# Designing a minibinder against a Streptomyces DNA starvation/stationary phase protection protein

The target was a DNA starvation/stationary phase protection protein from Streptomyces, possibly a single domain of it.

Target sequence: MSPLRTPVAAPDRSATAGILQGALVDLLDLSLLAKHAHWNLYGPRFRSLHLQFDEVVTIVRAQADEVAERAATIGASPDGQAAAIASSSSLPSFAPGRIKDTEAVTTLMSALSAVISRMRESTETTGITDPVTQDLLLGITGVLEKQLWKLRAGTNA

Starting minibinder sequence: DEEDEEDEEDEEDDSEEDRALLRQQRDLIAFMRRLIRKGQFSEKVLRVLFRHIAMLGKRAPKLSPRVRRVWRRLERVAMELARALEEEERRQ

This is the structural model for those sequences.
């Protein structure tokens, strides 16, 4: 038994852990989605998007590690396995095959927006249960919003 | 809570995985009851909680009868919180 000094006591720990697990699934699936687009992309914007999607992958994988380690730190067991992602993620997916640059951007922007929205919704709850986790999620959210801005800046919309 | 006490009595027959899940479910029930008692709820808090509950249901699709029973109780408390929010918003 972990004796004393878990940073967050039950029941707040369980509520916080659920939020972290959801964020972990989102960030991991976002990395898979971005890498998939990176491999299958075609079109006039190939060169810039090929690099940009791989930057997204790097960023969200680092963020996933921070989220998983926070979950472990508060005494939860994060689950980043493929089965958990497949069953729990609500991010969009691509049809098999090559992906037009415009479709790749639209899908990635939609996925980023959904993850950002869920993280922002979590800030009120984490403010109640664990402000340190709230701070982590706020930081992640800001970085993701910057990535969304970058994708948006490259579109005509 | 009498429901929590009953479930704890039977836990020794459950797998370690089921016991861990039951603990998470009970913690979440206790958390939600505190939110109701203290009036610390909003649409965002509810949305987060319902997503969490849905996620737990997906992670344990072949639930033991006890885990499934507690899961239904978890949903009921979440609906109680939702009703409390609707009442609060109507008064405002």
């Amino acid at each position: 038994m972990s004796p004393l000094r878990t940073p967050v006591a039950a029941p707040d720990r369980s509520a916080t852990a659920g939020i972290l697990q959801g964020a972990l699934v989102d960030l991991l699936d976002l990395s898979l989605l971005a890498k998939h687009a990176h491999w299958n992309l075609y079109g006039p914007r190939f060169r810039s998007l090929h690099l940009q999607f791989d930057e997204v992958v790097t960023i969200v994988r680092a963020q996933a590690d921070e989220v998983a380690e926070r979950a472990a730190t508060i005494g939860a067991s994060p689950d980043g396995q493929a089965a958990a992602i497949a069953s729990s993620s609500s991010l969009p997916s691509f049809a098999p095959g090559r992906i037009k640059d415009t479709e790749a951007v639209t899908t990635l922007m939609s996925a980023l927006s959904a993850v950002i929205s869920r993280m922002r919704e979590s800030t009120e709850t984490t403010g109640i249960t664990d402000p340190v986790t709230q701070d982590l999620l706020l930081g992640i959210t800001g970085v993701l919003e910057k990535q969304l801005w970058k994708l948006r800046a490259g579109t005509n919309a | 809570d009498e429901e929590d006490e009953e479930d704890e009595e039977d836990e020794e027959d459950d797998s370690e995985e089921d016991r861990a899940l039951l603990r998470q479910q009970r913690d979440l029930i206790a958390f939600m009851r505190r939110l109701i008692r203290k009036g610390q709820f909003s649409e965002k808090v509810l949305r987060v909680l319902f997503r969490h509950i849905a996620m737990l249901g997906k992670r344990a699709p072949k639930l033991s009868p006890r885990v499934r029973r507690v899961w239904r109780r978890l949903e009921r408390v979440a609906m109680e919180l939702a009703r409390a929010l609707e009442e609060e918003e109507r008064r405002q």

All structures and effects on binding described here were a model's predictions, plausible but not measured.

## Around the target helix from R118 to T129

Trial 1 made the substitutions L35E+V45E in the starting design. Binder L35, on helix 2, had rested against target I128, and binder V45, on helix 3, against target E124. The variant was predicted to bind far less readily than the parent sequence, meaning the best design so far. It had no reliable placement on the target. Two carboxylates probably suited these packing sites poorly, especially beside the acidic E124, but their effects could not be separated.

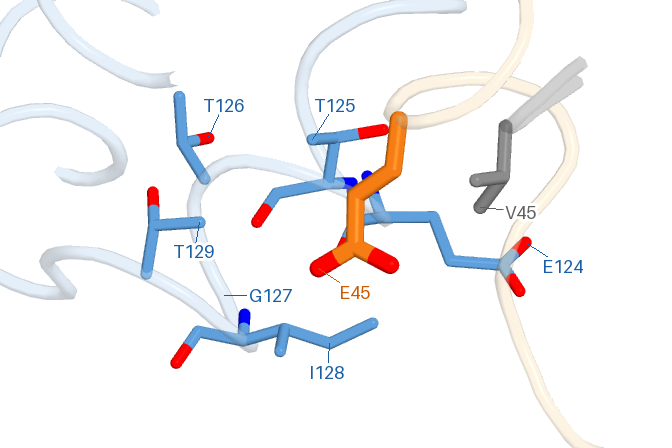
V45E laid onto the parent's pose near target E124, T125 and I128, with the old side chain gray, the new one orange and target residues blue. Dashes in these pictures mark polar contacts in a single prediction; the discussion ignores those that don't recur across predictions.

Trial 2 tested R51L+M55I on helix 3. Binder R51 had formed a salt bridge with target E121 while lying against the like-charged target R118, and binder M55 had touched target Q21. The change sharply decreased predicted affinity, and the bound arrangement became uncertain. Losing the salt bridge may have outweighed any relief from charge repulsion, although the branched isoleucine could also have contributed.

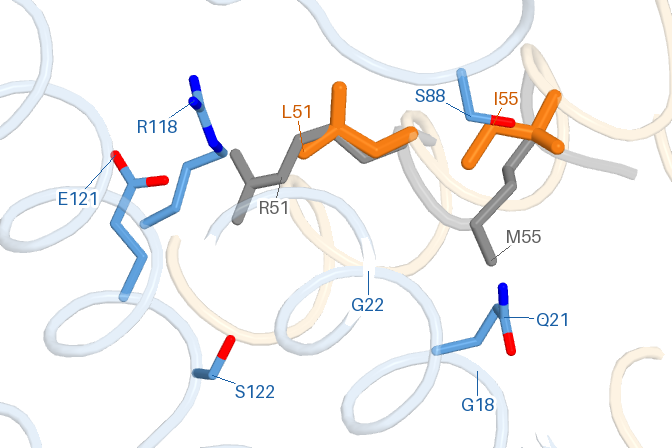
R51L+M55I laid onto the parent's pose, with target Q21, S88, R118 and E121.

Trial 3 made V45G alone, removing the binder side chain that had leaned on target E124. This yielded a binder expected to grip far less firmly than the parent sequence, with no dependable bound structure. Glycine offers no side chain for packing and tends to destabilize helices, and either effect could have explained the loss.

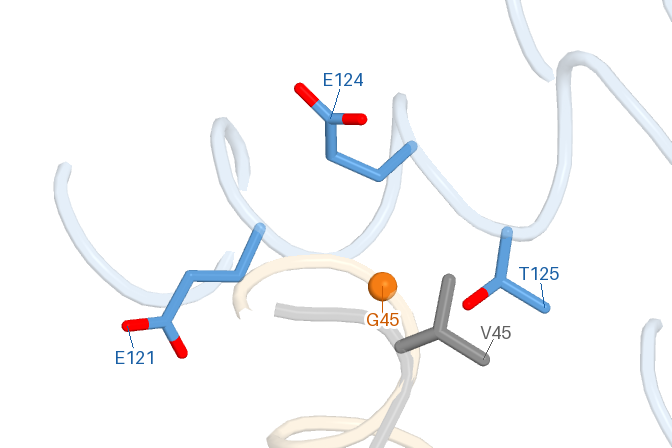
V45G beside target E121, E124 and T125.

## Binder helix 3 opposite target G18, I19 and Q21

Trial 4 introduced M55Q, putting a polar side chain of similar length where the binder's methionine had met target Q21. The computed verdict was about the same, and the parent sequence was retained. Q55 lay against target S88 and hydrogen-bonded to its side chain and backbone. Elsewhere, binder F31 reached target I128, and binder S42 added a backbone hydrogen bond to target E124. Polar groups give up bonds to water when they pair, which may explain why the new contacts brought no net gain.

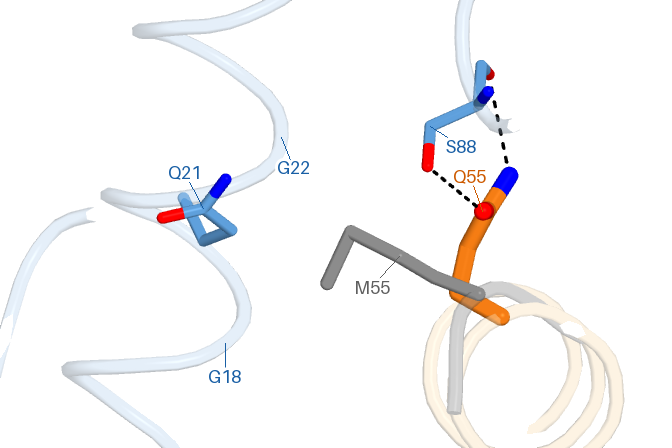
M55Q among target G18, Q21, G22 and S88.

Trial 5 combined V48P+H52R. Binder V48 had sat against target I19 and E121, and binder H52 against target G18. Modelled binding weakened relative to the parent sequence. P48 kept the valine's partners, whereas R52 only grazed G18. Binder S42 lost its hydrogen bond to target E124, although binder D27 gained contact with target A10 and binder V45 with target T125 and I128. Proline may have distorted helix 3, or the long arginine may have fitted poorly.

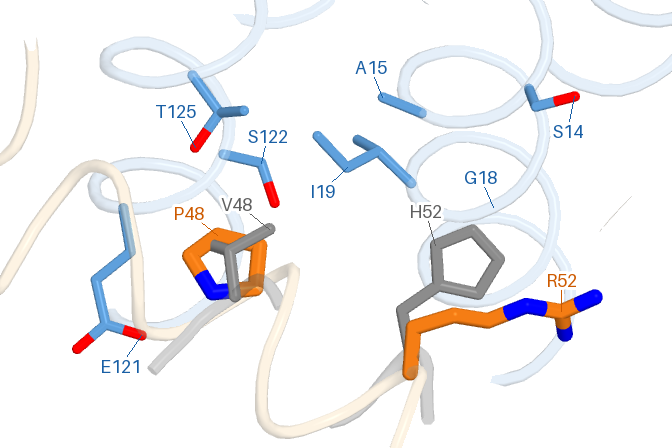
V48P+H52R facing target G18, I19 and E121.

## Binder helix 2 and the target patch around P11

Trial 6 made F31A+L35E. The ring of binder F31 had nestled among target P11, A15, T125 and T129, while binder L35 had covered target I128. So altered, the binder was predicted to bind far less readily, and no convincing complex emerged. Both substitutions removed nonpolar surface from helix 2, a likely cause of the loss, though neither was tested alone.

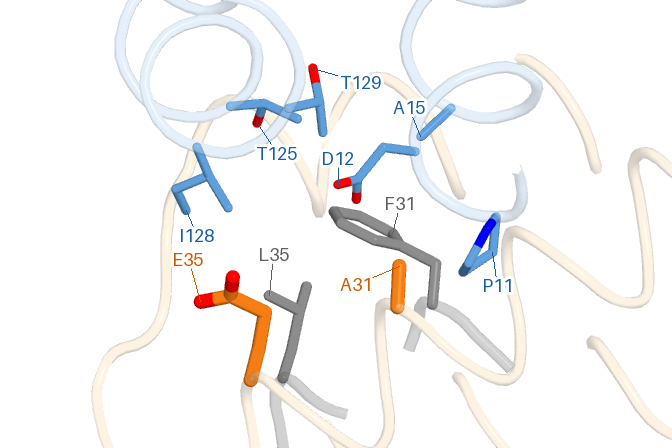
F31A+L35E laid onto the parent's pose, with target P11, A15, T125, I128 and T129.

Trial 7 paired substitutions on different helices, D27S+H52N. Binder D27 had touched target P11 and S14, hydrogen-bonding to the latter, and binder H52 had lain over target G18. Together the changes greatly decreased computed affinity and left the binder's position unresolved. Both replacements were smaller, so one or both may have fallen short of their former partners.

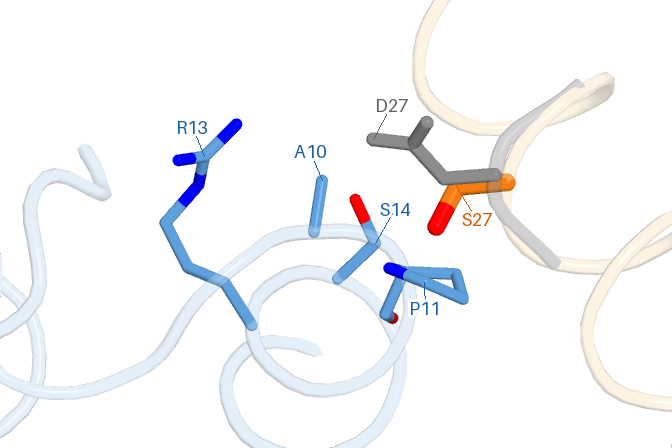
D27S laid onto the parent's pose near target A10, P11, R13 and S14.

Trial 8 reversed a charge with R34E, where the binder's arginine had formed a salt bridge with target D12. The resulting binder was expected to hold the target less firmly than the parent sequence did. E34 found no lasting partner, and binder D27 shifted its packing from target P11 to A10. The simplest reading was that an acidic side chain forfeited the attraction to D12 and was perhaps repelled by it.

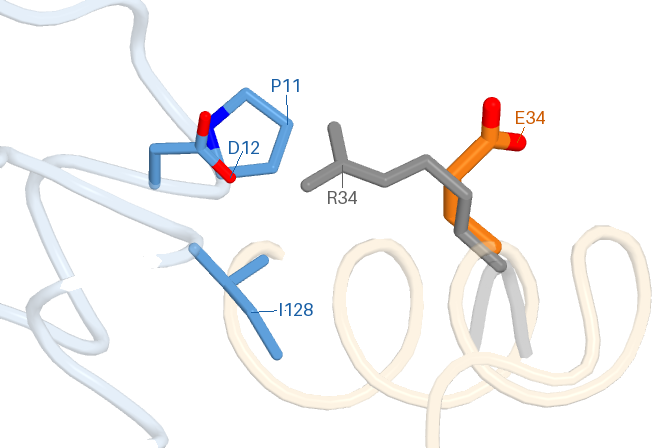
R34E with target P11, D12 and I128.

## Along binder helix 3

Trial 9 tested M55L, exchanging the binder methionine that touched target Q21 for another nonpolar residue. The prediction came out worse. L55 settled against target S88 instead. Since glutamine had been tolerated here, reach and flexibility seemed to matter more than hydrophobicity, leucine being shorter and branched nearer the backbone.

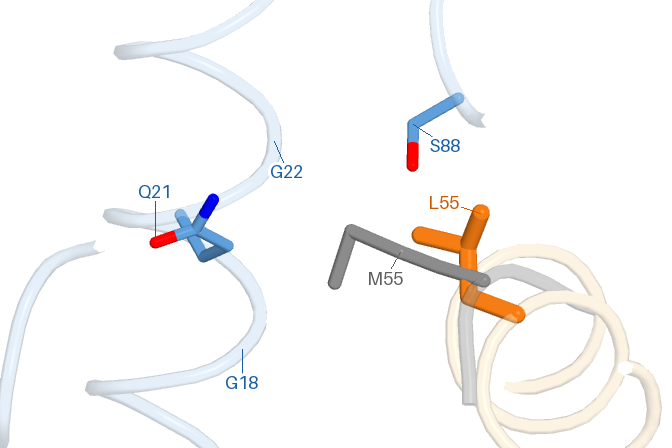
M55L near target G18, Q21, G22 and S88.

Trial 10 made V45I, adding one carbon to the binder side chain that rested on target E124. Predicted binding improved, and the variant became the new parent sequence. I45 still lay against E124, so no new partner explained the gain. The larger side chain may have fitted more snugly along the glutamate's hydrocarbon stem, consistent with the earlier loss on changing to glycine.

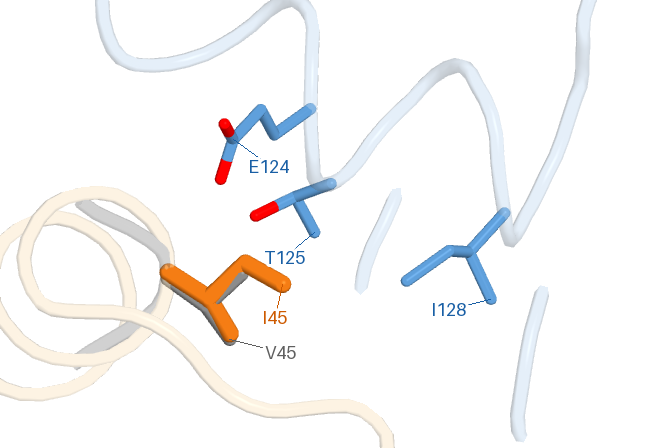
V45I beside target E124, T125 and I128.

Trial 11 introduced R47D into the parent sequence, now carrying I45. Binder R47 had both leaned on target E121 and formed a salt bridge with it. With aspartate there, the binder was predicted to bind less readily. D47 placed a negative charge near E121, probably turning attraction into repulsion. Binder M55 also lost a contact that it made with target G18 in this parent, while binder K58 gained a hydrogen bond to the backbone of target S87.

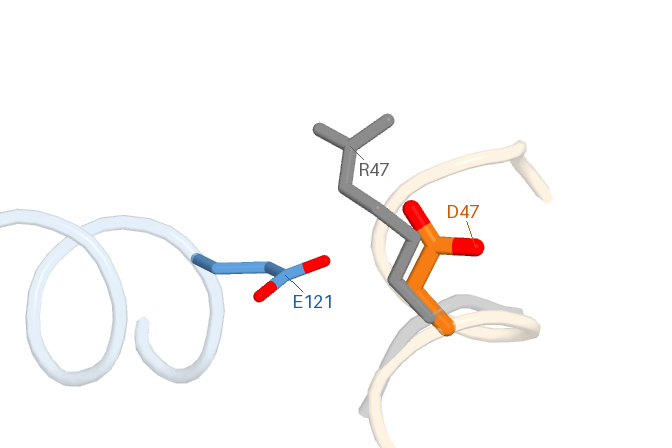
R47D opposite target E121.

Trial 12 combined I45A+R59E. Binder I45 had pressed against target E124, whereas binder R59 had only brushed target Q21. The double change steeply decreased modelled affinity, and no trustworthy docking arrangement remained. Lost packing at position 45 was a plausible cause, but this trial could not distinguish it from the charge reversal at 59.

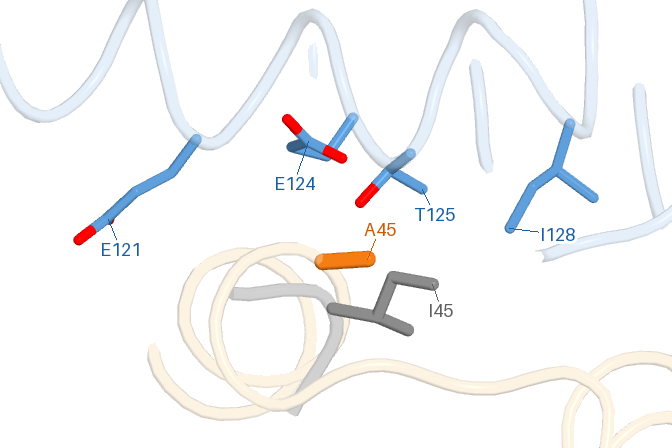
I45A with target E121, E124, T125 and I128.

## The contacts at target S14 and E124

Trial 13 made D27F, placing an aromatic ring where the binder's aspartate had touched target P11 and hydrogen-bonded to target S14. This gave a binder expected to grip far less firmly than the parent sequence, without a well-defined position on the target. The phenylalanine side chain could not supply that hydrogen bond and may also have been too bulky for the site.

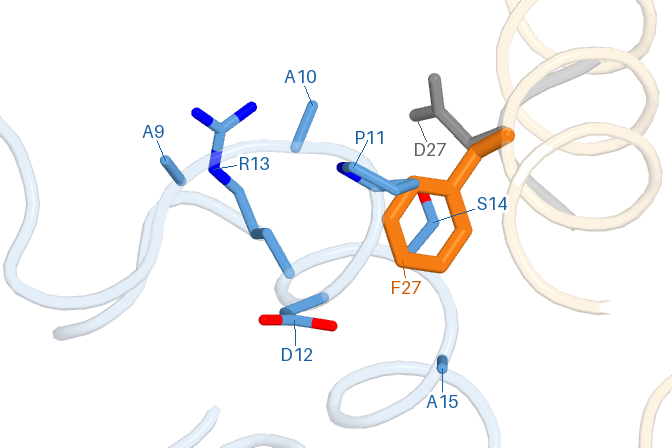
D27F laid onto the parent's pose beside target residues A9 to A15.

Trial 14 tested I45A alone, shortening the binder side chain next to target E124 while keeping binder R59. The computed result was far worse, and the complex could not be modelled with confidence. I45A was therefore enough to cause a large loss without R59E. The order at this position, isoleucine over valine over alanine or glycine, suggested a need for nonpolar bulk. Because alanine favors helices, lost packing was a likelier explanation than a weakened helix.

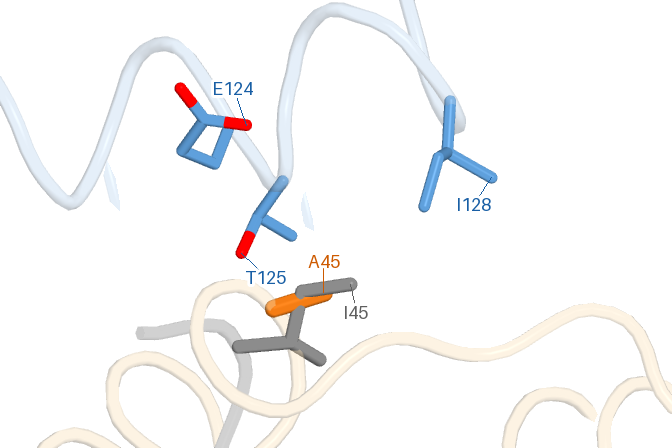
I45A facing target E124, T125 and I128.

## Across the two target helices

Trial 15 introduced Q24T+V48T. Binder Q24, on helix 2, had made only glancing contact with target S14, and binder V48, on helix 3, had sat against target I19 and E121. Modelled binding improved, and both substitutions joined I45 in the parent sequence.

T24 still only skimmed S14. T48 kept I19 and now met target S122 in place of E121, while binder K44 gained a salt bridge with target E124. Threonine resembles valine in shape but carries a hydroxyl, which may have suited a site bordered by both isoleucine and serine. Neither substitution was isolated, so the credit belonged to the pair.

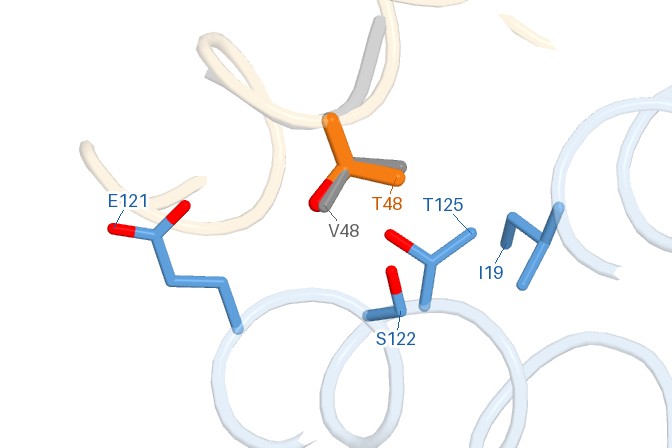
V48T among target I19, E121, S122 and T125.

Trial 16 made F31T, replacing the binder ring that in this parent touched target A15, T125 and T129. The binder was now predicted to bind far less readily. T31 hydrogen-bonded to target D12 and the backbone of target P11, but the ring's packing was gone. Binder K44 also lost its salt bridge with target E124, and binder M55 moved from target G18 to G22. The new hydrogen bonds apparently could not replace a large nonpolar group spanning both target helices, in keeping with the variant that contained F31A.

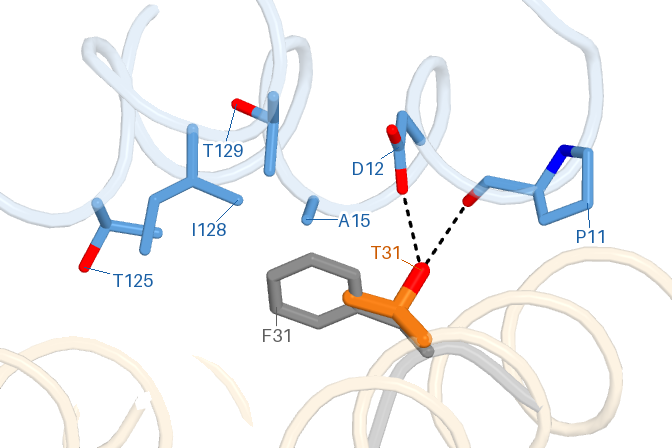
F31T with target P11, D12, A15, T125 and T129.

Trial 17 tested H52I, where the binder's histidine had rested on target G18. The change increased predicted affinity and was carried into the parent sequence. I52 covered target A15 as well as G18, and binder M55 gained packing against target G22 and S88. Alanine and glycine leave a shallow, largely nonpolar patch on a helix, which isoleucine probably matched better than histidine did. The earlier variants with arginine or asparagine here agreed with that reading, although each carried a second substitution.

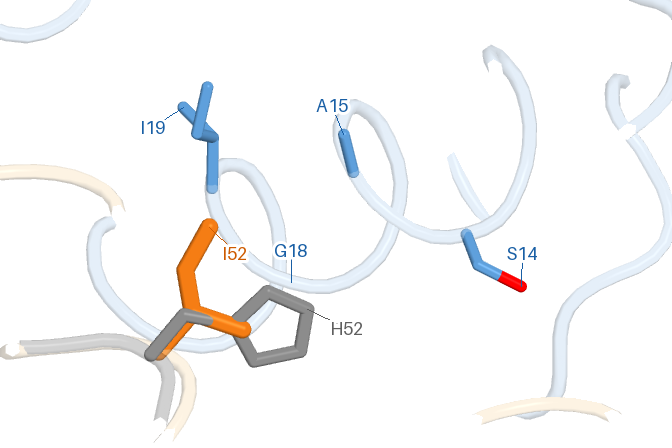
H52I opposite target S14, A15, G18 and I19.

## The salt bridges to target D12 and D79

Trial 18 combined R34L+R59N. In this parent sequence, binder R34 had formed a salt bridge with target D12, and binder R59 with the target loop residue D79. Computed binding weakened greatly, with no clear bound arrangement, and the variant was set aside. Neutral side chains could not preserve either charge pair, which probably accounted for the loss. That agreed with the result for R34E, but the share due to R59N remained unknown.

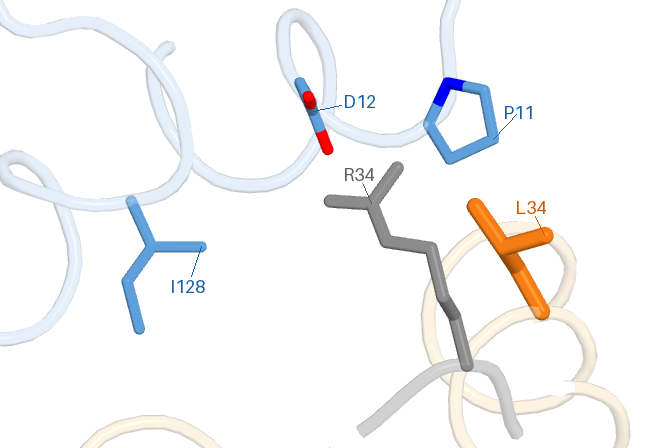
R34L near target P11, D12 and I128.

## The interface as a whole

The best design came from trial 17 and carried Q24T+V45I+V48T+H52I. It was predicted to bind far better than the starting design, and its interface was modelled with confidence.

Final minibinder sequence: DEEDEEDEEDEEDDSEEDRALLRTQRDLIAFMRRLIRKGQFSEKILRTLFRIIAMLGKRAPKLSPRVRRVWRRLERVAMELARALEEEERRQ

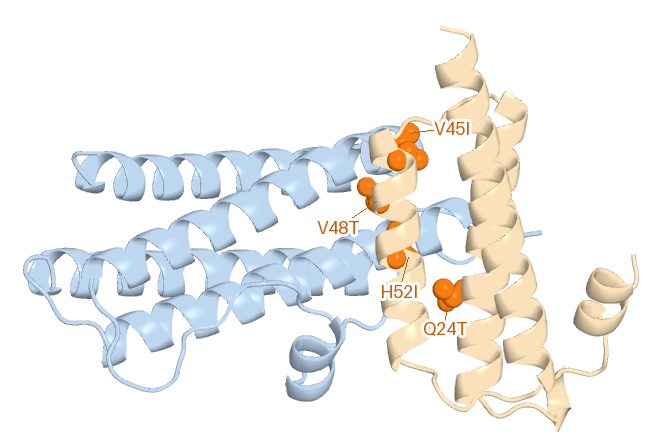
The whole final complex, with the target pale blue, the binder pale orange and the side chains changed by Q24T+V45I+V48T+H52I as orange spheres.

The predictions favored a binder with well-fitted nonpolar side chains: a large ring at 31 among target P11, A15, T125 and T129, isoleucine at 45 against target E124, and isoleucine at 52 over target A15 and G18. Threonine at binder position 48, beside target I19 and S122, was favored in combination with binder T24. At binder position 55, long and flexible methionine or glutamine fared better than leucine.

Around this packing, the favored designs kept complementary polar groups. Binder D27 hydrogen-bonded to target S14, and binder arginines met target acids, with R34 at D12, R47 and R51 at E121, and R59 at D79. Single substitutions supported the roles of D27, R34 and R47, whereas R51 and R59 were changed only alongside other residues.

In the binder, the predictions argued against shrinking the side chains at 31 or 45, placing acids at 34 or 47, and putting a bulky ring at 27. Less directly, the paired substitutions also warned against glutamate at 35 or 45, proline at 48, and arginine or asparagine at 52.